The target is a periplasmic or secreted lipoprotein, possibly a single domain of it.

Target sequence: MPRKIREFKAQIEREGFIYLPKRGKGSHERWRHPLLGKTLTIPGKNSDDVPIYLEKQLEKLLTALEELREEEDS

Starting antibody Fv, numbered sequentially along each chain: VH: QVQLVQSGAEVKKPGASVKVSCKASGYLYTFFYFHWVRQAPGQRLEWMGWIRNDADKTRYSQKFQDRVTITRDTSTTTAYMELSSLRSEDTAVYYCALSFLEALSIIIRIWGQGTMVTVSS VL: DIVMTQSPDSLAVSLGERATINCKSSQSLLFSLNGKNDLAWYQQKPGQPPNLLIYWASTRDSGVPDRFSGSGSGTDFTLTISSLQAEDVAVYYCHQFRSRTQTFGGGTKVEIK

Computed backbone of the complex, before any changes:
């Protein structure tokens, strides 16, 4: 079952993504992880389903964060 | 709320193998870790390893890496731990546990009920 | 492996009094990229799985009573129960997740005096 945008945003916030302030009135939100310099663009409203491409993007970014963690482990 | 439910108690002979299952239910996204942690009677908790639910990626404790295999079935959101060449010292409660990646930390938050494995000659 | 050493092994404390549990790691648990000490405290009651109390050395998990607090950094950490209750009788474990191989302390059994 696809999850809602609200739940996706709660997850990425816990994982260290930071909401970027909007310029103008666009409906898309941009969230960036400071350690990767990568940005997620989140379409739609909190009640909408998360599209599959966005879930796959997040999996790739979380994998990159895990690898960054492992490079820094003793 | 997420729950982890493990398979039932097992009694094994030395030299055999055991495979314990752990099913996650409730609201979950795909990127998380299943951990296996054991506790012999009166002893400390021992971390055995983790597997990512979304990918076939594992990390094993050096103590167990030669005898433990952790796998998962994505269709049922179930992890398995198989321990081979059992000895009496492997008598323990085997817990599965669940963590997420949180600000680069992998924090165990949710525990299964435990599975008693008894190895006796 | 990072060795986790708890003291004392057991502790008897009167109801309403302070219990103090110490945990020392053989290496620093500070992770520079997130600025957190990768240390958690778990409570385990007889016949039950462990339950998370504190993570990142001092952050209380949701629903954990205020009487539980964690402190310390680097290699030296403390769990404090400010006013021991009957339901706090348990074994308490510190746990490091700084390295690839995670490890637990030996546990501290807390009892009512």
């Amino acid at each position: 079952m696809p999850r809602k945008i609200r739940e996706f945003k709660a997850q990425i916030e816990r994982e260290g993504f930071i909401y970027l302030p909007k310029r103008g009135k666009g409906s898309h939100e941009r969230w960036r992880h400071p350690l990767l310099g990568k940005t997620l663009t989140i379409p739609g409203k909190n009640s909408d389903d998360v599209p599959i491409y966005l879930e796959k993007q997040l999996e790739k970014l979380l994998t990159a964060l895990e690898e960054l963690r492992e490079e820094e482990d003793s | 709320q997420v729950q982890l439910v493990q398979s039932g108690a097992e009694v094994k002979k030395p030299g055999a193998s055991v495979k314990v299952s752990c099913k996650a239910s409730g609201y979950l996204y795909t990127f998380f870790y299943f951990h296996w942690v054991r506790q012999a009677p009166g002893q400390r908790l021992e971390w055995m390893g983790w597997i990512r639910n979304d990918a076939d990626k594992t990390r094993y404790s050096q103590k167990f890496q030669d005898r433990v295999t952790i796998t998962r079935d994505t269709s049922t959101t179930t992890a398995y731990m198989e321990l081979s060449s059992l000895r009496s010292e492997d008598t323990a409660v085997y817990y599965c546990a669940l963590s997420f990646l949180e600000a680069l930390s992998i924090i165990i938050r949710i525990w299964g009920q435990g599975t008693m494995v008894t190895v006796s000659s | 492996d990072i060795v986790m050493t708890q003291s004392p092994d057991s502790l008897a404390v009167s109801l309403g009094e302070r219990a103090t549990i110490n945990c020392k790691s053989s290496q620093s648990l500070l992770f520079s990229l997130n600025g957190k000490n990768d240390l958690a405290w778990y409570q385990q009651k007889p016949g039950q799985p462990p339950n998370l109390l504190i993570y990142w050395a001092s952050t209380r998990d949701s629903g954990v009573p205020d009487r539980f607090s964690g402190s310390g950094s680097g290699t030296d950490f403390t769990l404090t129960i400010s006013s021991l209750q009957a339901e706090d009788v348990a074994v308490y474990y510190c746990h490091q997740f700084r390295s690839r191989t995670q490890t637990f302390g030996g546990g501290t059994k807390v009892e009512i005096k």

All structures and effects on binding described here are computed predictions, not measurements.

What does heavy T30Y + L104W do to the starting design? Predicted binding is much weaker. At the start, heavy Thr30 in CDR-H1 hydrogen-bonds to target Glu59, while heavy Leu104 in CDR-H3 rests against target Leu35 and Leu65 and makes a backbone hydrogen bond to Arg69. Neither aromatic replacement can be placed reliably. One or both may be too bulky, and the starting design remains the reference.

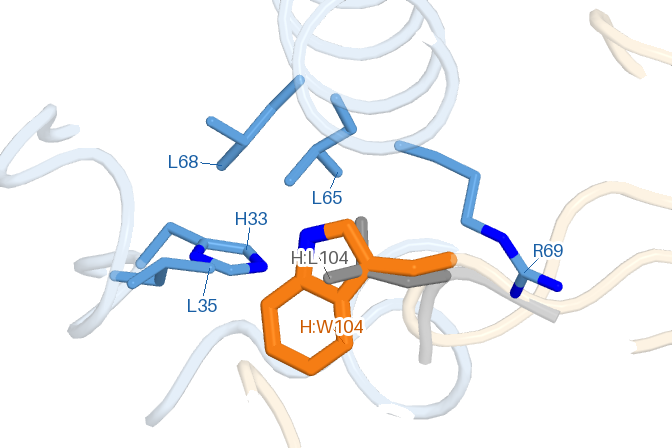
Heavy L104W is shown near target Leu35, Leu65 and Arg69, with the old side chain gray, the new one orange and target residues blue. Only one of the repeated predictions is pictured each time, with dashes for its possible hydrogen bonds; only those that persist from model to model count as bonds in the text.

How does heavy D54N + A103F + L104G compare? It is expected to help. In CDR-H2, heavy Asp54 sat beside the like-charged target Glu59, and neutral Asn turns that repulsion into a hydrogen bond. Heavy Phe103 reaches target His33, Pro34 and Leu35, and its backbone pairs with Glu15 where alanine's paired with Arg14. Heavy Gly104 gives up leucine's packing but keeps the backbone bond to target Arg69, perhaps making room for the neighboring ring. The credit cannot be divided, and all three substitutions enter the reference.

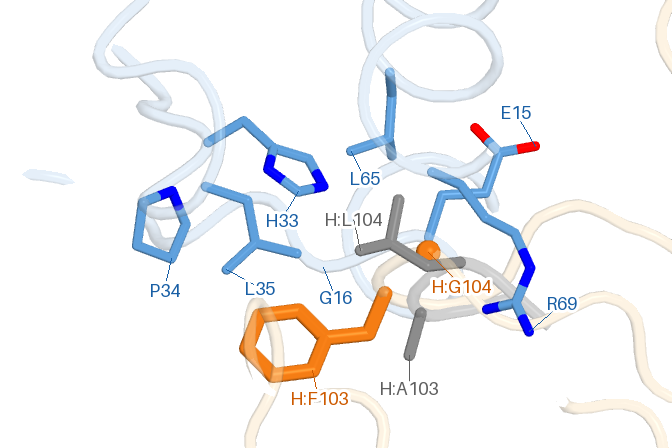
Heavy A103F + L104G is shown with target Glu15, His33, Pro34, Leu35 and Arg69.

What happens with heavy Y29G + G104P and light S99L? The combination is expected to hurt badly. Heavy Tyr29 lay against target Arg3, Gln11 and Leu58 and hydrogen-bonded to Gln11 and Glu15, whereas glycine holds no stable contact. Heavy Pro104, a rigid residue with no backbone NH, loses the bond to target Arg69. Light Leu99 adds packing on target Asp73, but the pose shifts, and heavy Arg52 and Lys57 lose their salt bridges to target Glu66. The reference stays.

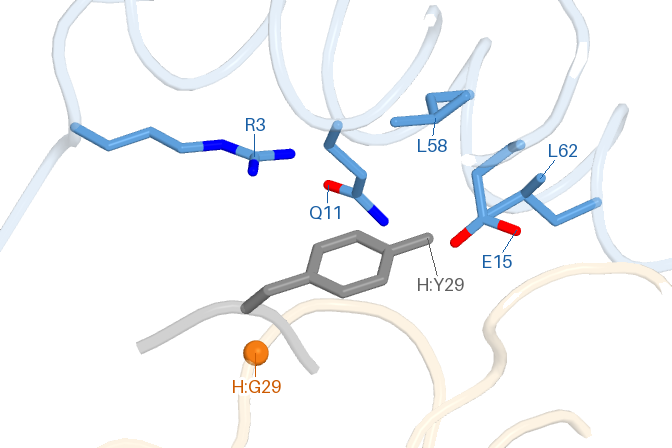
Heavy Y29G is shown with target Arg3, Gln11, Glu15 and Leu58.

Does light L33V, in CDR-L1, make a difference? Predicted binding is essentially unchanged. Like leucine, the valine sits against target Leu35 and Leu68, and it also touches Glu72. Either aliphatic side chain seems able to cover this hydrophobic patch. The reference keeps light Leu33.

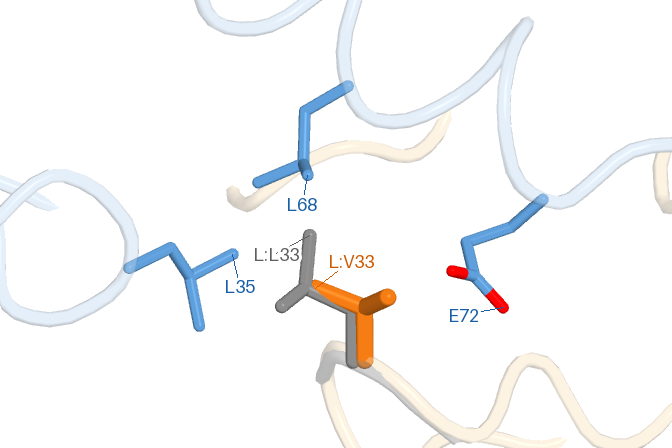
Light L33V is shown with target Leu35, Leu68 and Glu72.

What about light F31L, in the same loop? Predicted binding is stronger. Leucine lies against target Arg69 and Glu72, just as phenylalanine did. Around it, light Ser32 gains a backbone hydrogen bond to target Glu72, light Leu33 reaches target Arg69 and light Arg98 meets target Glu72, though light Asn34 loses touch with target Leu35. The smaller side chain probably lets the light chain settle closer to the helix. This substitution acts alone, so it earns the credit, and it joins the reference.

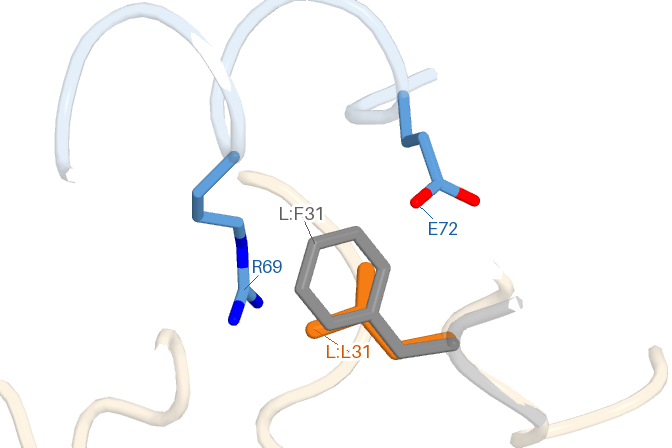
Light F31L is shown with target Arg69 and Glu72.

How does the design respond to heavy L101Q with light S99F? The pair is expected to hurt. Heavy Leu101 in CDR-H3 nestled against target Leu65 and Glu66. Glutamine keeps the Leu65 contact and hydrogen-bonds to the backbone of target Leu62, but loses Glu66. Light Phe99 only grazes target Arg69 and Asp73, as serine did. A polar amide may suit this leucine-rich helix face poorly, although the round does not isolate it. Neither substitution is kept.

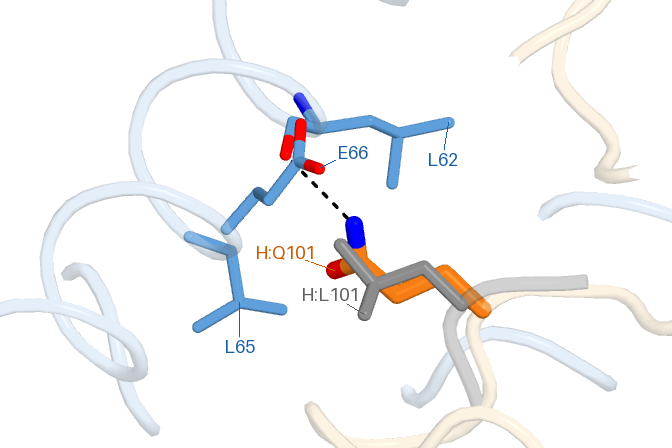
Heavy L101Q is shown with target Leu62, Leu65 and Glu66.

What follows from heavy F31L with light L31F + S32R? Predicted binding is weaker. Heavy Phe31 in CDR-H1 spanned target Leu62 and Thr63, while leucine reaches only Leu62. Light Arg32 keeps the backbone bond to target Glu72 but replaces serine's side-chain hydrogen bond with packing, and forms no salt bridge. Light Phe31 still touches target Arg69 and Glu72, but it reverses the previous gain, which may explain part of the loss. The reference holds.

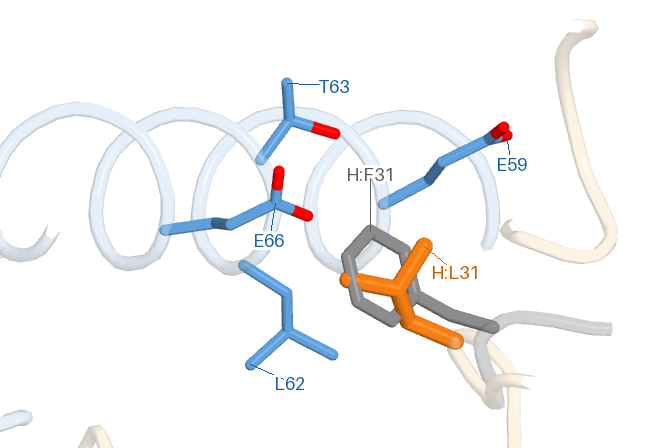
Heavy F31L is shown with target Glu59, Leu62, Thr63 and Glu66.

Where does heavy S105G + R109Y, both in CDR-H3, lead? Predicted binding is far weaker. Heavy residue 105 only brushes target Arg69 before and after. Heavy Tyr109 removes a positive charge from beside target Arg14 and makes no lasting contact of its own. Light Arg98 loses its packing on target Glu72, but the contacts do not explain so large a drop. The loop's shape may depend on these residues, and the reference retains both.

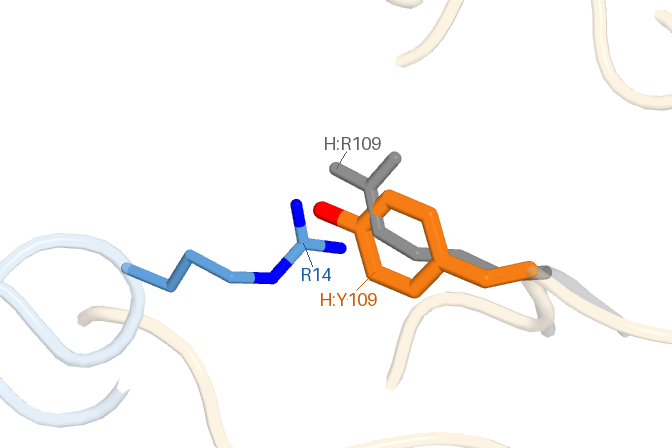
Heavy R109Y is shown with target Arg14.

What is the effect of heavy T58P in CDR-H2? It is expected to hurt. Neither threonine nor proline has a stable contact with the target, but the adjacent heavy Lys57 loses its packing on target Glu66 and its salt bridges to Glu66 and Glu70. Proline probably constrains the backbone so that the lysine points away from this acidic patch. The reference keeps heavy Thr58.

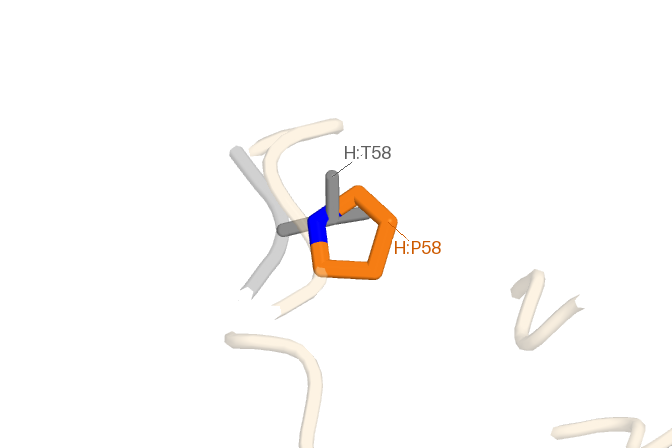
Heavy T58P is shown with no target residue close enough to be drawn.

How does heavy Y29D + F100Y fare? Predicted binding is stronger. Heavy Asp29 gives up tyrosine's contacts with target Arg3 and Leu58 and its hydrogen bond to Glu15, now a like-charged neighbor. It keeps touching target Gln11, however, and forms a salt bridge with Arg14. Heavy Tyr100 loses phenylalanine's packing on target Gln11 and Arg14. Meanwhile, heavy Thr30 gains hydrogen bonds to target Gln11, heavy Tyr27 gains one to target Arg3, and heavy Arg109 no longer crowds target Arg14. The new polar network plausibly outweighs the lost packing, and both substitutions pass into the reference together.

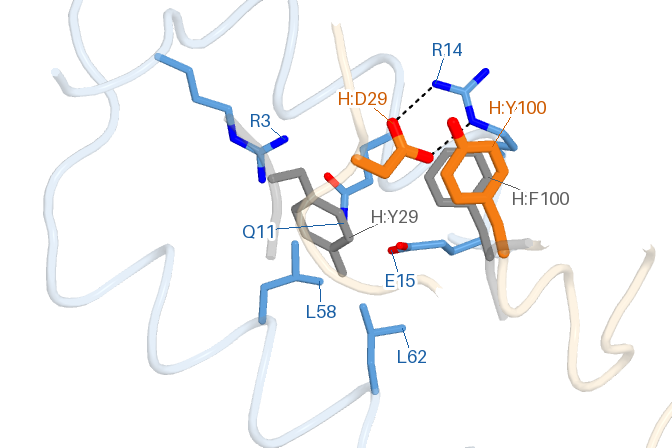
Heavy Y29D + F100Y is shown with target Arg3, Gln11, Arg14, Glu15 and Leu58.

What comes of heavy F31N with light S99D? This is expected to hurt substantially. Heavy Phe31 covered target Leu62, Thr63 and Glu66, but the small, polar asparagine touches only Leu62. Light Asp99 makes no stable contact and puts a negative charge near the acidic end of the target helix. Heavy Lys57 also loses its salt bridge to target Glu66. Either substitution could be responsible, and the reference is unchanged.

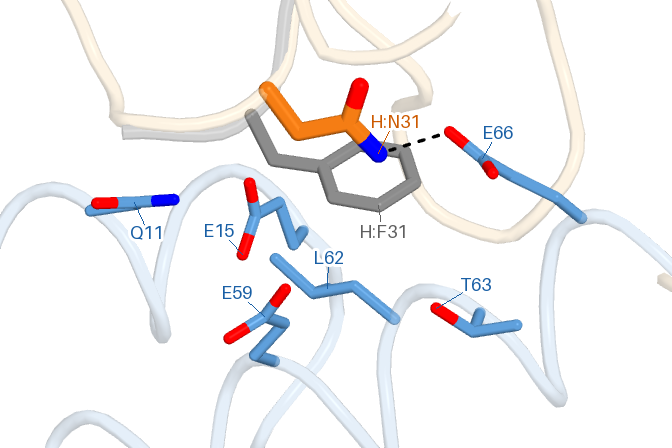
Heavy F31N is shown with target Leu62, Thr63 and Glu66.

And heavy T30L with light L31N? Predicted binding becomes much weaker. Heavy Leu30 trades threonine's hydrogen bonds to target Gln11 for packing on Glu55. Light Asn31 loses leucine's packing on target Arg69 and Glu72, and light Ser32 and Leu33 lose their backbone bonds to that glutamate. One site seems to want a hydroxyl and the other a nonpolar side chain, though their shares of the loss are unknown. The reference stands.

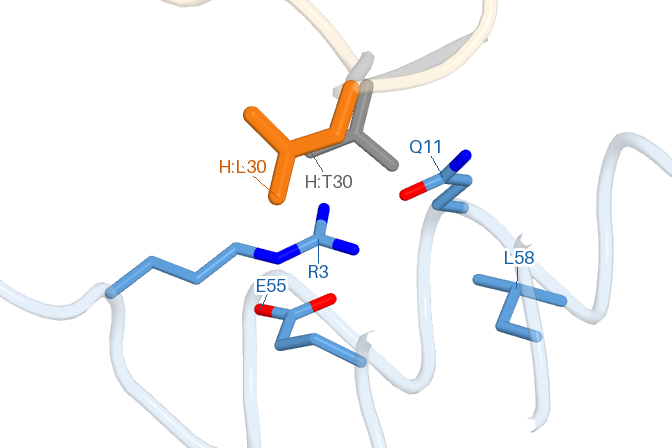
Heavy T30L is shown with target Arg3, Gln11, Glu55 and Leu58.

What does heavy F31Y + R59S change? Predicted binding stays about the same. Heavy Tyr31 keeps a ring against target Leu62 and hydrogen-bonds to Thr63 in place of packing on Thr63 and Glu66. Heavy Ser59 in CDR-H2 loses arginine's salt bridge to target Glu70. Both changes may be minor, or a gain may cancel a loss. Neither is carried forward.

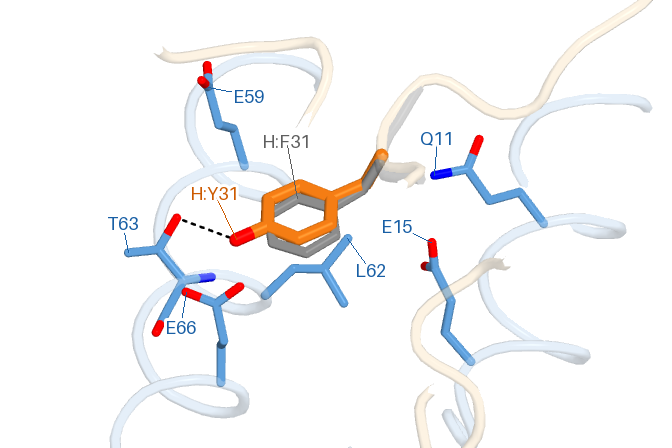
Heavy F31Y is shown with target Leu62, Thr63 and Glu66.

How does heavy Y33S with light F97L + R100M turn out? It is expected to hurt a great deal. Heavy Tyr33 both pressed against target Glu66 and hydrogen-bonded to it, and serine appears too short to do either. In CDR-L3, light Leu97 preserves the backbone bond to target Arg69. Light Met100 packs against target Glu70 and Asp73 and adds a backbone bond to Asp73, which arginine only skimmed. Losing the tyrosine is a plausible cause, though it is not tested alone. The reference remains.

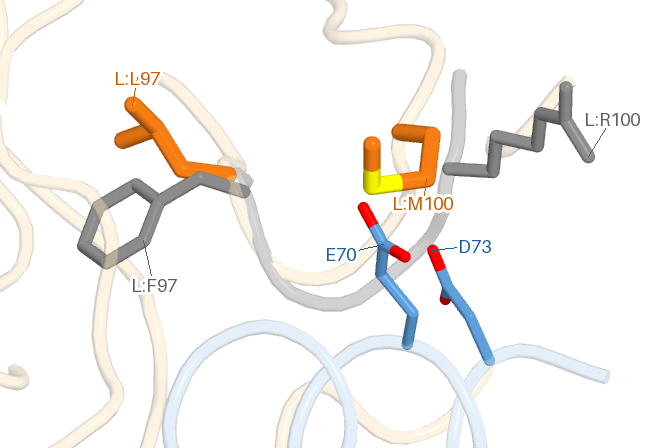
Light R100M + F97L is shown with target Glu70 and Asp73.

What results from heavy T30P + I106D? Predicted binding is weaker. Heavy Pro30 has neither a hydroxyl nor a backbone NH, and the hydrogen bonds to target Gln11 disappear. Heavy Asp106 in CDR-H3 remains, like isoleucine, at the fringe of target Arg69, while light Asp38 loses its salt bridge to that arginine. The added acid may disturb the existing pair. Neither substitution is adopted.

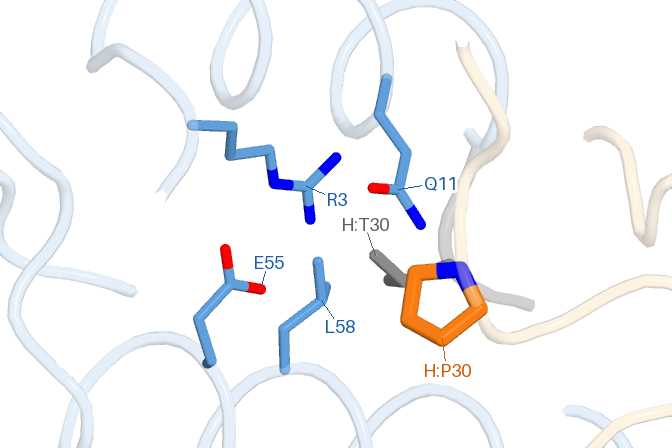
Heavy T30P is shown with target Arg3, Gln11, Glu55 and Leu58.

The best design overall carries heavy Y29D + D54N + F100Y + A103F + L104G and light F31L. Its interface is modelled with confidence, and its predicted binding is much stronger than that of the starting design.

Final sequence: VH: QVQLVQSGAEVKKPGASVKVSCKASGYLDTFFYFHWVRQAPGQRLEWMGWIRNNADKTRYSQKFQDRVTITRDTSTTTAYMELSSLRSEDTAVYYCALSYLEFGSIIIRIWGQGTMVTVSS VL: DIVMTQSPDSLAVSLGERATINCKSSQSLLLSLNGKNDLAWYQQKPGQPPNLLIYWASTRDSGVPDRFSGSGSGTDFTLTISSLQAEDVAVYYCHQFRSRTQTFGGGTKVEIK

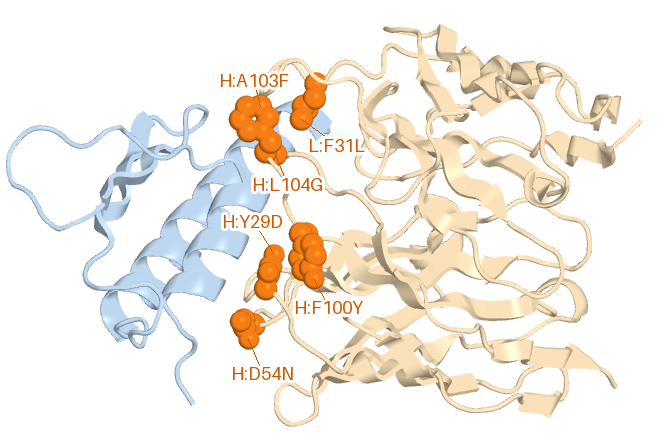
The whole final complex is shown with the target pale blue, the binder pale orange and side chains that differ from the start as orange spheres.

The predictions favor a binder that covers the target's long helix with nonpolar side chains and meets its charges with matching partners. Around target Leu62, Leu65 and Glu66, that means an aromatic ring at heavy 31, tyrosine at heavy 33 and leucine at heavy 101. Heavy Arg52 and Lys57 pair with target Glu66, and the lysine also with Glu70. Target Arg69 is held by light Asp38 and the backbones of heavy Gly104, light Phe97 and light Arg98. Target Glu72 and Asp73 pair with light Arg98, and light 31 does best as leucine, the only gain traced to a single substitution.

Beside that helix, the models favor heavy Phe103 on the target's His33 to Leu35 patch, with leucine or valine at light 33. Target Gln11 and Arg14 are served by a hydroxyl at heavy 30 and an acid at heavy 29, the latter tested together with heavy Tyr100.

The predictions argue against proline at heavy 58. Less certainly, since these changes come in combinations, they also argue against an acid facing target Glu59, proline or bulky residues at heavy 30 and 104, shrinking heavy 31 or 33, polar residues at heavy 101 or light 31, and replacing light Ser99 or the heavy Ser105 and Arg109 pair just because they contribute little direct contact.